Mutating a minibinder against a Veillonella DUF1828 protein

The starting design is a helical minibinder of 93 residues, modelled with its second and third helices against a DUF1828 domain-containing protein from Veillonella. All structures and binding outcomes here are computational predictions, not experimental measurements.

Target sequence: MNDIKIELIEKFDRWYEFSIYMRAGDFSGKTNFGIMFSDYEKLICDIEKMYMELEGEFLINYEDSDDYVKARFKKYGHLEISAQLGGSWNENFVRLLMHTDQTMLGIILQQLKQLSR

Starting binder sequence: SAIELAEDFYDSIMKAAQAFKDSGSPEDKKEIKRIARRGYRDFLRQIHENGIELDDEVLDELEEAYKKYRDLDDLEEYADDFYEDMLEILENN

Here is the predicted structure of the unmutated complex.
Amino acid sequence: MNDIKIELIEKFDRWYEFSIYMRAGDFSGKTNFGIMFSDYEKLICDIEKMYMELEGEFLINYEDSDDYVKARFKKYGHLEISAQLGGSWNENFVRLLMHTDQTMLGIILQQLKQLSR
Amino acid sequence: SAIELAEDFYDSIMKAAQAFKDSGSPEDKKEIKRIARRGYRDFLRQIHENGIELDDEVLDELEEAYKKYRDLDDLEEYADDFYEDMLEILENN
């Protein structure tokens, strides 16, 4: 079962702190990310373009750790999502790979838009 | 005060820069950028928690300065310039 949940942790002066939970089969992970408003606005625009065109990619990374979430369209509208959640090389972490489609991208976009509410 | 919080941020960068200067290790170099991002987030959080109100123009200028320096490969060599830019922005508030 594949799942993703993006939830706001806190919002202060032009900054969002949020968590991303992901599950791929029997493996799951959750970690925190942060993003400033201008980078968030660009991310939303990039994902909207990806959803409309069914091509392209996005990357959410966190310079405070080695964690990331990357999504890339492959041929025929297949969406590949890869992630590292939990921390850097000497911490516990999970590395996940999902093969999905634009339906999951739509879920991601909706949840990211909720951060600004 | 906002200036005291900016000094705390500057001090954290300088501590990380000194650690890299002492070790020369790639890990300490990478840590400087992590400290800069964490420090800027913490600076903004402390502004908020202390009830310090900065108008939107000041926040825009701070963000522009942060983005200018955060992307440098040699951030440690420009930490003083970054701090001076922050002070000028805050003092014009």

Helix 2 of the binder lays Arg41, Leu44 and His48 over the target's Phe12 and Trp15, while its arginines meet the target's Glu10, Glu63, Asp64 and Asp66. On helix 3, the binder's Asp56, Asp60 and Glu63 pair with target Arg14, and its Tyr66 and Lys67 lie against target Met36. Both chains have a Glu63. Mutations always refer to the binder, and each design is compared with the template, the best design so far.

1. The design p.Leu44Tyr/p.Ile47Val/p.Glu63Lys ranks far worse than the starting template and cannot be placed reliably on the target. In the template, Leu44 rests on target Phe12 and Trp15, Ile47 grazes target Asp13, and binder Glu63 pairs with target Arg14. Lysine could repel that arginine and tyrosine could crowd the aromatic rings, but their effects are not separated.

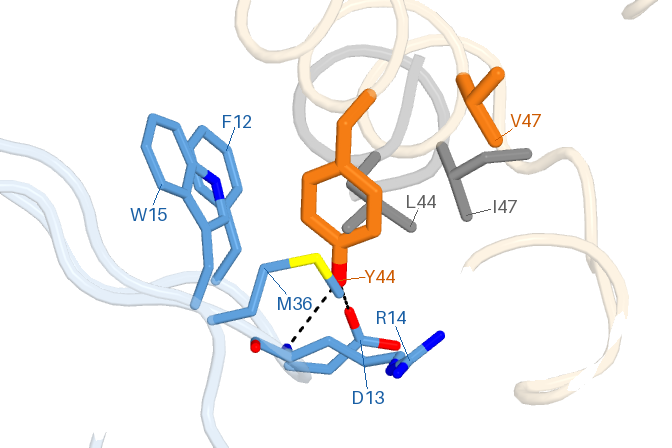
Mutations p.Leu44Tyr/p.Ile47Val near target Phe12, Asp13 and Trp15, with old side chains gray, new ones orange and target residues blue. Each close-up shows one of several predicted models, with close polar atoms joined by dashes; a bond that most other predictions lack is treated as absent in the text.

2. With p.Glu53Lys, the ranking is essentially unchanged, and the template stays. Neither side chain makes a lasting contact with the target from this loop, which probably explains why a charge reversal is tolerated.

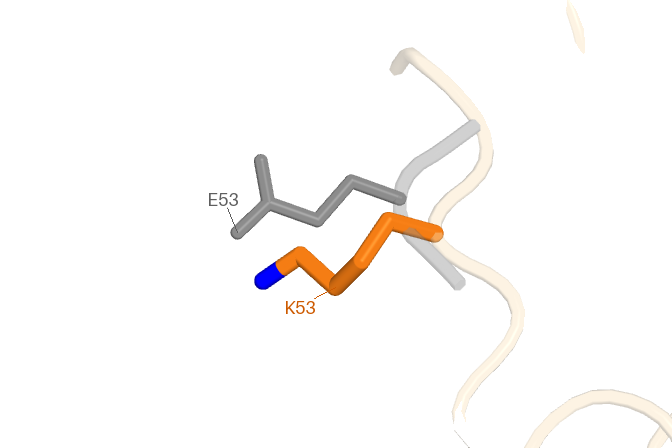
The site of p.Glu53Lys, with no target residue near enough to draw.

3. The combination p.Arg34Lys/p.Arg37Lys/p.Lys67His ranks better and becomes the template. Lys34 keeps the salt bridge to target Asp66, and its backbone partner shifts from target Glu63 to Ser65. Where Arg37 only leaned on target Glu63, Lys37 forms a salt bridge with it, touches target Trp15 and hydrogen-bonds to the backbone of target Gly34. His67 retains the bond to target Ser38. Nearby, binder Arg38 and Arg41 add polar contacts with target Glu63, and Tyr40 meets target Met36. The slimmer lysines may let helix 2 settle more closely, though no single mutation can be credited.

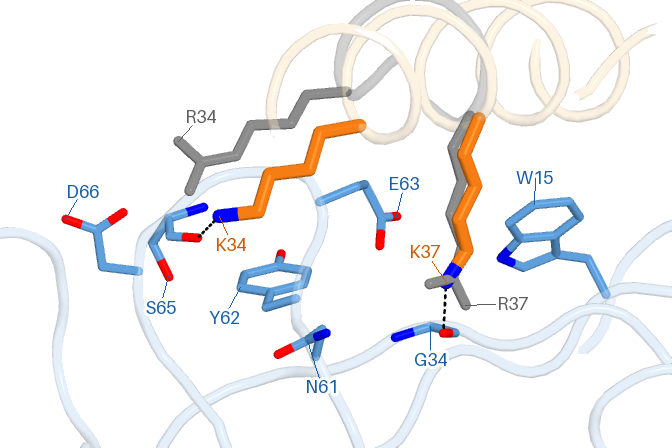
Mutations p.Arg34Lys/p.Arg37Lys near target Trp15, Gly34, Glu63 and Asp66, with the old binder superposed on the new pose.

4. A worse ranking follows p.Arg41Lys/p.Ile47Arg/p.Leu59Asp. Lys41 still covers target Phe12 and Trp15 but exchanges the salt bridge with target Asp64 for one with Glu17. Arg47 pairs with target Asp13. Asp59 pairs with target Arg14, yet also sits close to the like charge of Asp13, and binder Leu44 loses target Trp15. Repulsion and poorer packing may outweigh the new ion pairs.

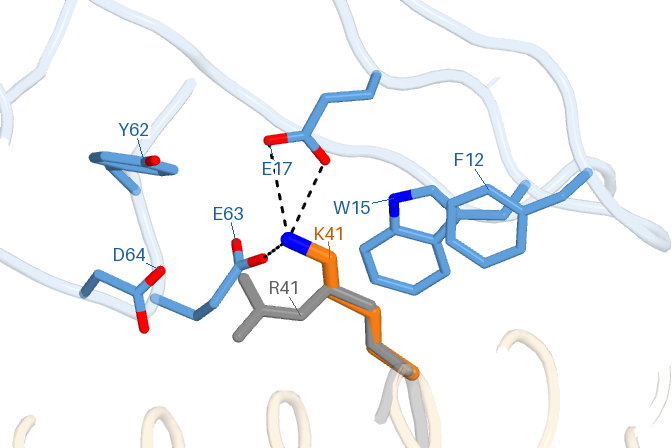
Mutation p.Arg41Lys among target Phe12, Trp15, Glu17, Glu63 and Asp64.

5. On its own, p.Arg41Asn ranks far worse, leaving the binder's position uncertain. Arg41 lies along target Phe12 and Trp15 and ends in a positive charge shared between target Glu63 and Asp64. Short, neutral and polar, asparagine probably supplies neither the nonpolar cover nor the charge pairing.

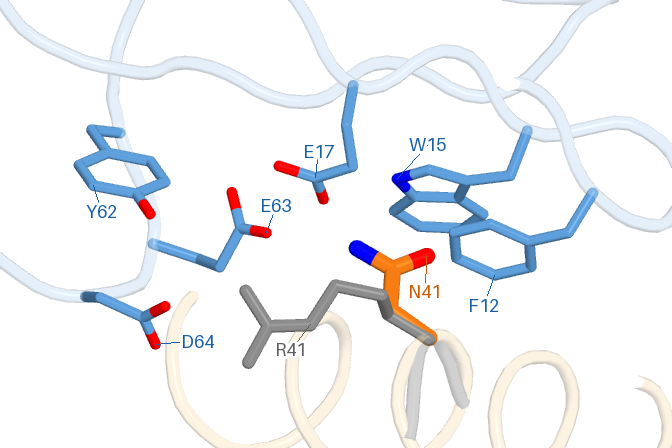
Mutation p.Arg41Asn near target Trp15, Glu63 and Asp64, with the variant superposed on the template's pose.

6. The design p.Lys37Leu/p.Leu59Ile/p.Arg70Tyr ranks level with the template, which is retained. Leu37 stays against target Trp15 and Glu63 without lysine's polar bonds, and Ile59 touches target Asp13 as well as Arg14. Tyr70 gives up the salt bridge to target Asp39, which instead hydrogen-bonds to binder His67. Gains and losses may cancel.

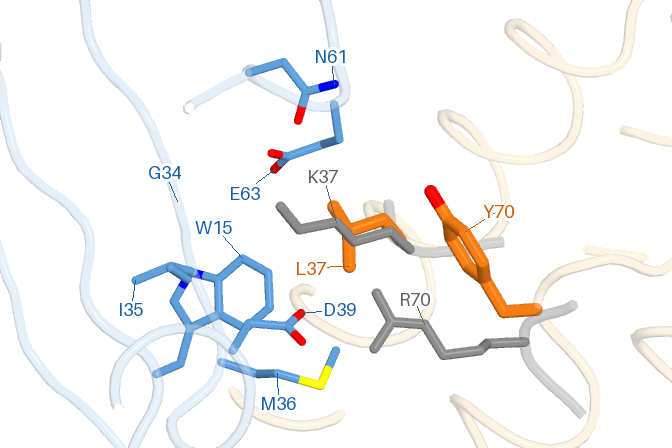
Mutations p.Lys37Leu/p.Arg70Tyr with target Trp15, Gly34, Asp39 and Glu63.

7. For p.Arg38Asn/p.Leu59Tyr/p.Arg70Tyr, the ranking is about the same, so the template stands. Asn38 replaces the salt bridge to target Asp64 with a hydrogen bond. Tyr59 remains against target Arg14 and bonds to Asp13, while Tyr70 leaves target Asp39 and bonds to target Glu63. Binder Lys34 and Lys37 also lose their salt bridges, suggesting that neutral hydrogen bonds can substitute for some of the charge pairing here.

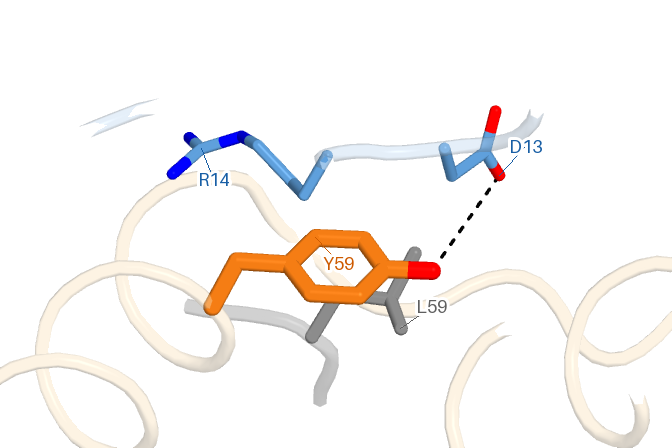
Mutation p.Leu59Tyr beside target Asp13 and Arg14.

8. The single mutation p.Glu63Thr ranks far worse and yields no dependable model of the complex. The binder's Glu63 reaches across target Met36 to hydrogen-bond with both the backbone and side chain of target Ser38. Threonine is probably too short to do this, and its branched side chain is less suited to a helix.

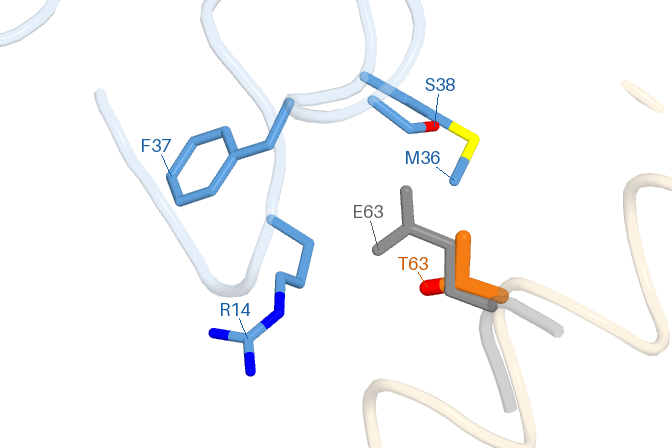
Mutation p.Glu63Thr near target Arg14, Met36, Phe37 and Ser38.

9. With p.Tyr40Val/p.Leu44Lys/p.His48Phe, the design ranks far worse and has no well-defined placement. The original residues cover a largely nonpolar patch of the target: Tyr40 on Trp15 and Met36, Leu44 on Phe12 and Trp15, and His48 on Phe12. Valine may leave a gap and lysine may bury a charge, while the effect of phenylalanine cannot be judged separately.

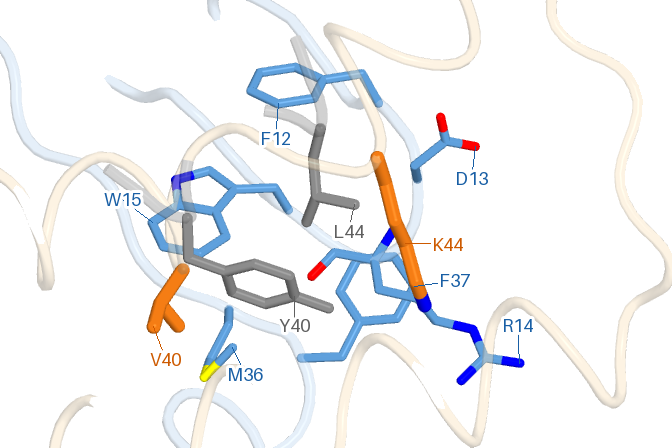
Mutations p.Tyr40Val/p.Leu44Lys near target Phe12, Trp15 and Met36, with the variant superposed on the template's pose.

10. The combination p.Arg41Lys/p.Leu44His/p.Arg45Glu ranks far worse, and its docking is unresolved. Lys41 allowed a defined complex in design 4, so suspicion falls more on its companions. Histidine brings polarity to leucine's seat on target Phe12 and Trp15, and Glu45 would face target Glu10 and Glu17, the former partners of Arg45, with a like charge.

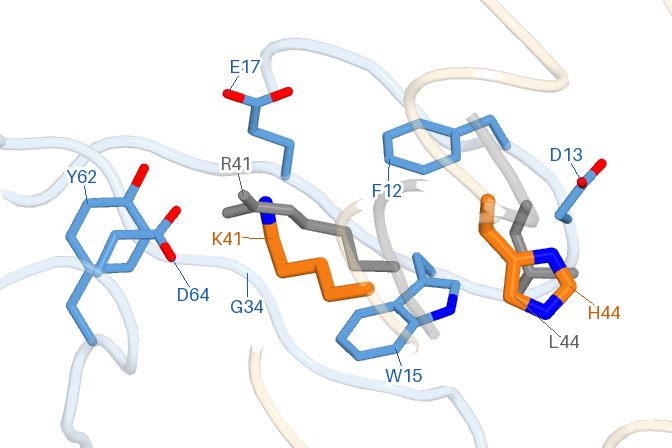
Mutations p.Arg41Lys/p.Leu44His near target Phe12, Trp15, Glu17 and Asp64.

11. Alone, p.Arg45Met ranks far worse, with no trustworthy bound arrangement. Methionine could imitate the stretch of arginine that lies on target Phe12, but it cannot form salt bridges with target Glu10 and Glu17. The charged tip therefore seems to matter.

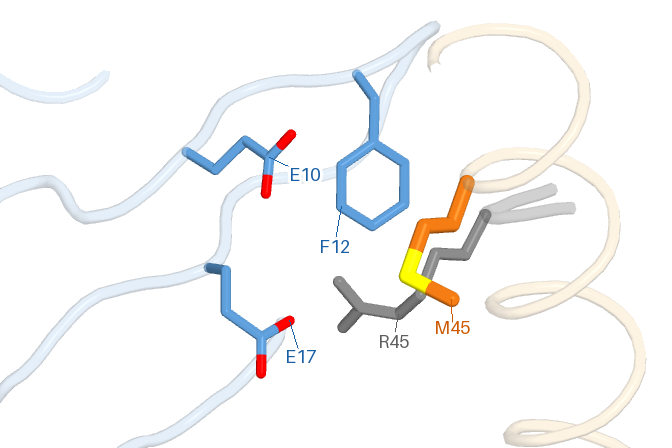
Mutation p.Arg45Met beside target Glu10, Phe12 and Glu17.

12. The design p.Lys37Arg/p.Arg41Tyr/p.Glu63Val ranks far worse and settles into no clear position. Arg37 was accommodated in the starting design. The likelier causes are Tyr41, which removes the charge facing target Glu63 and Asp64, and Val63, whose side chain cannot hydrogen-bond to target Ser38.

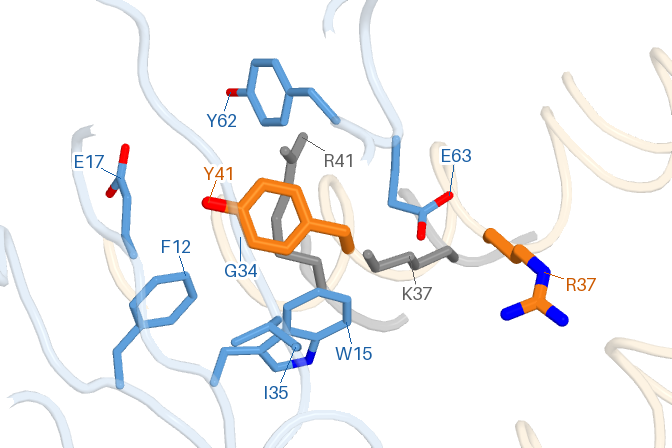
Mutations p.Lys37Arg/p.Arg41Tyr near target Phe12, Trp15, Gly34 and Glu63.

13. A far worse ranking also results from p.Lys37Asp/p.Arg38Met/p.Glu63Asp, whose interface cannot be modelled with confidence. Asp37 would place a negative charge by target Glu63, and Met38 forfeits the pairing with target Asp64. Binder Asp63 keeps glutamate's charge but may fall short of target Ser38. Any of these could contribute.

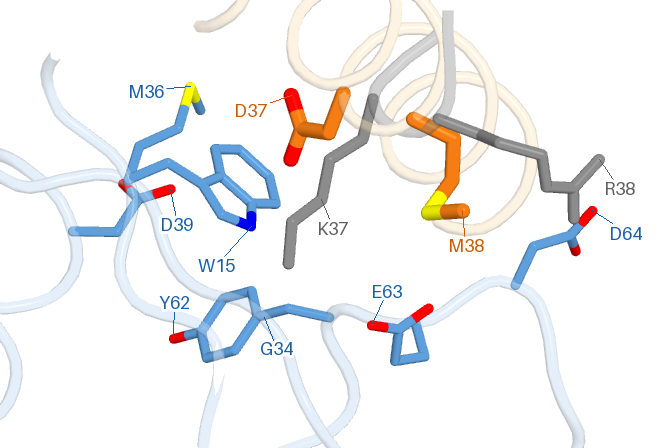
Mutations p.Lys37Asp/p.Arg38Met near target Trp15, Glu63 and Asp64.

14. With p.Arg41Trp/p.Ile47Tyr/p.Glu63Leu, the design ranks far worse and its binding geometry is uncertain. Bulky rings replace Arg41 and the peripheral Ile47, and leucine removes the carboxylate that bonds to target Ser38. Added hydrophobic surface appears not to compensate for the lost polar contacts.

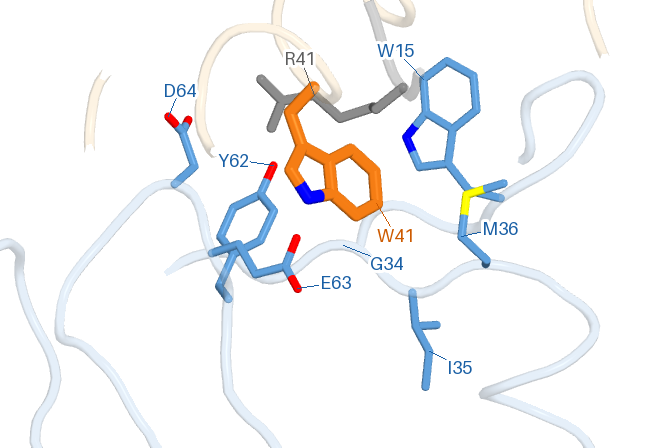
Mutation p.Arg41Trp near target Trp15, Met36, Glu63 and Asp64.

15. The combination p.Lys34Asn/p.Asp56Glu/p.Asp60Ile ranks better and is carried forward as the template. Asn34 still touches target Glu63 but drops the bonds to target Ser65 and Asp66, and binder Arg41 loses target Phe12. The longer Glu56 keeps a salt bridge with target Arg14 and now lies along it, while Ile60 exchanges its own salt bridge for packing against that arginine. Enclosing the arginine's nonpolar stem while still pairing its tip may be the advantage, although the mutations are not tested separately.

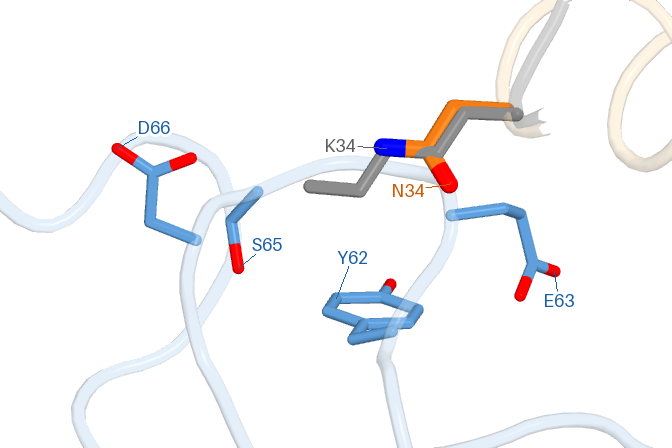
Mutation p.Lys34Asn near target Glu63, Ser65 and Asp66.

16. Against this template, p.Arg41Ile/p.Ile47Glu/p.Arg70Lys ranks worse. Ile41 contacts target Trp15 and Met36 but cannot pair with target Glu63 or Asp64. Glu47 approaches the like charge of target Asp13, and Lys70 does not hold target Asp39. The complex remains defined, unlike that with Asn41, perhaps because isoleucine preserves some nonpolar contact, though the templates differ.

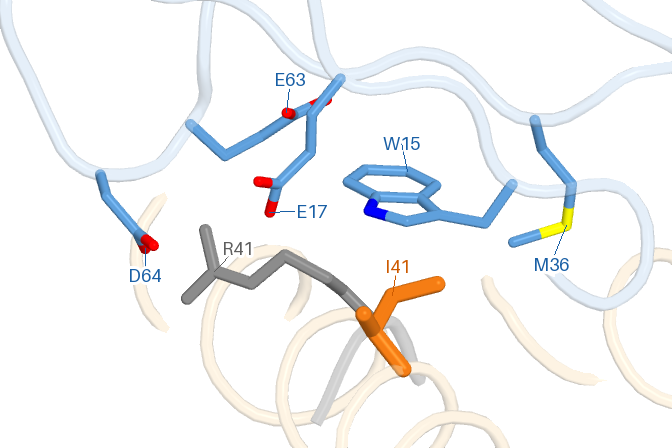
Mutation p.Arg41Ile among target Trp15, Met36, Glu63 and Asp64.

17. The mutation p.Tyr78Phe ranks better and joins the template. It removes a hydroxyl on helix 4, where neither residue steadily touches the target. The only change at the interface is that binder His67 leaves target Met36, so the contacts do not explain the gain.

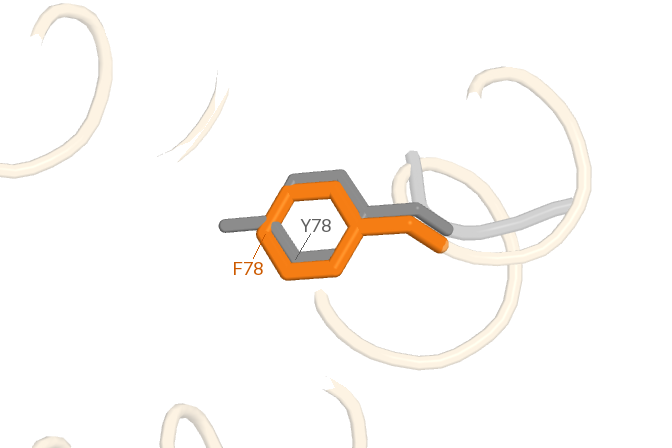
The site of p.Tyr78Phe, with no target residue within drawing range.

18. The design p.Lys37Gln/p.Arg45Trp/p.Glu56Asp ranks worse and is set aside. Gln37 keeps target Trp15 but loses target Gly34 and Glu63. Trp45 lies on target Glu10 and Phe12 without salt bridges, and the shorter Asp56 only brushes target Arg14. Binder Arg41 switches from target Glu63 and Asp64 to Glu17. The complex stays defined, unlike that with Met45, but weakened charge pairing plausibly accounts for the decline.

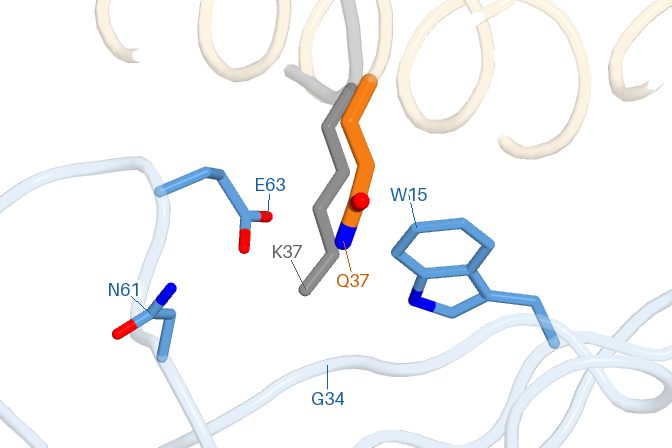
Mutation p.Lys37Gln near target Trp15, Gly34 and Glu63.

The best design overall is design 17, which ranks far better than the start and has a confidently predicted interface. Relative to the start, it carries p.Arg34Asn/p.Arg37Lys/p.Asp56Glu/p.Asp60Ile/p.Lys67His/p.Tyr78Phe.

Final binder sequence: SAIELAEDFYDSIMKAAQAFKDSGSPEDKKEIKNIAKRGYRDFLRQIHENGIELDEEVLIELEEAYHKYRDLDDLEEFADDFYEDMLEILENN

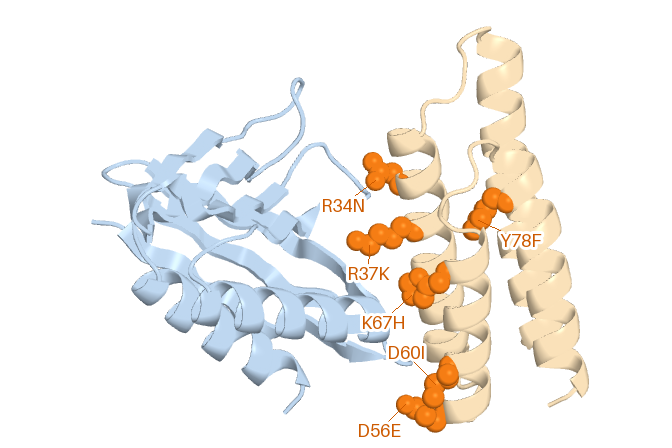
The whole final complex, with the target pale blue, the binder pale orange and side chains that differ from the start as orange spheres.

For this target, the predictions favor a binder that covers Phe12, Trp15 and Met36 and meets the surrounding acids with long, positive side chains. Single mutations give the clearest support to three binder residues: Arg41, reaching over target Trp15 to Glu63 and Asp64; Arg45, paired with target Glu10 and Glu17; and Glu63, bonded to target Ser38. Combined mutations suggest keeping Tyr40 and Leu44 on the nonpolar patch, using Lys37 beside target Trp15, and flanking target Arg14 with the long acid Glu56 and the hydrophobic Ile60. Binder positions 34, 38, 59 and 70 appear more permissive, and Phe78 is favored for reasons the interface does not reveal.

The predictions argue against shortening or neutralizing binder residues 41, 45 and 63. With less certainty, they also discourage polar residues at binder position 44 and acids at positions 37, 45, 47 and 59, where the target presents negative charges of its own.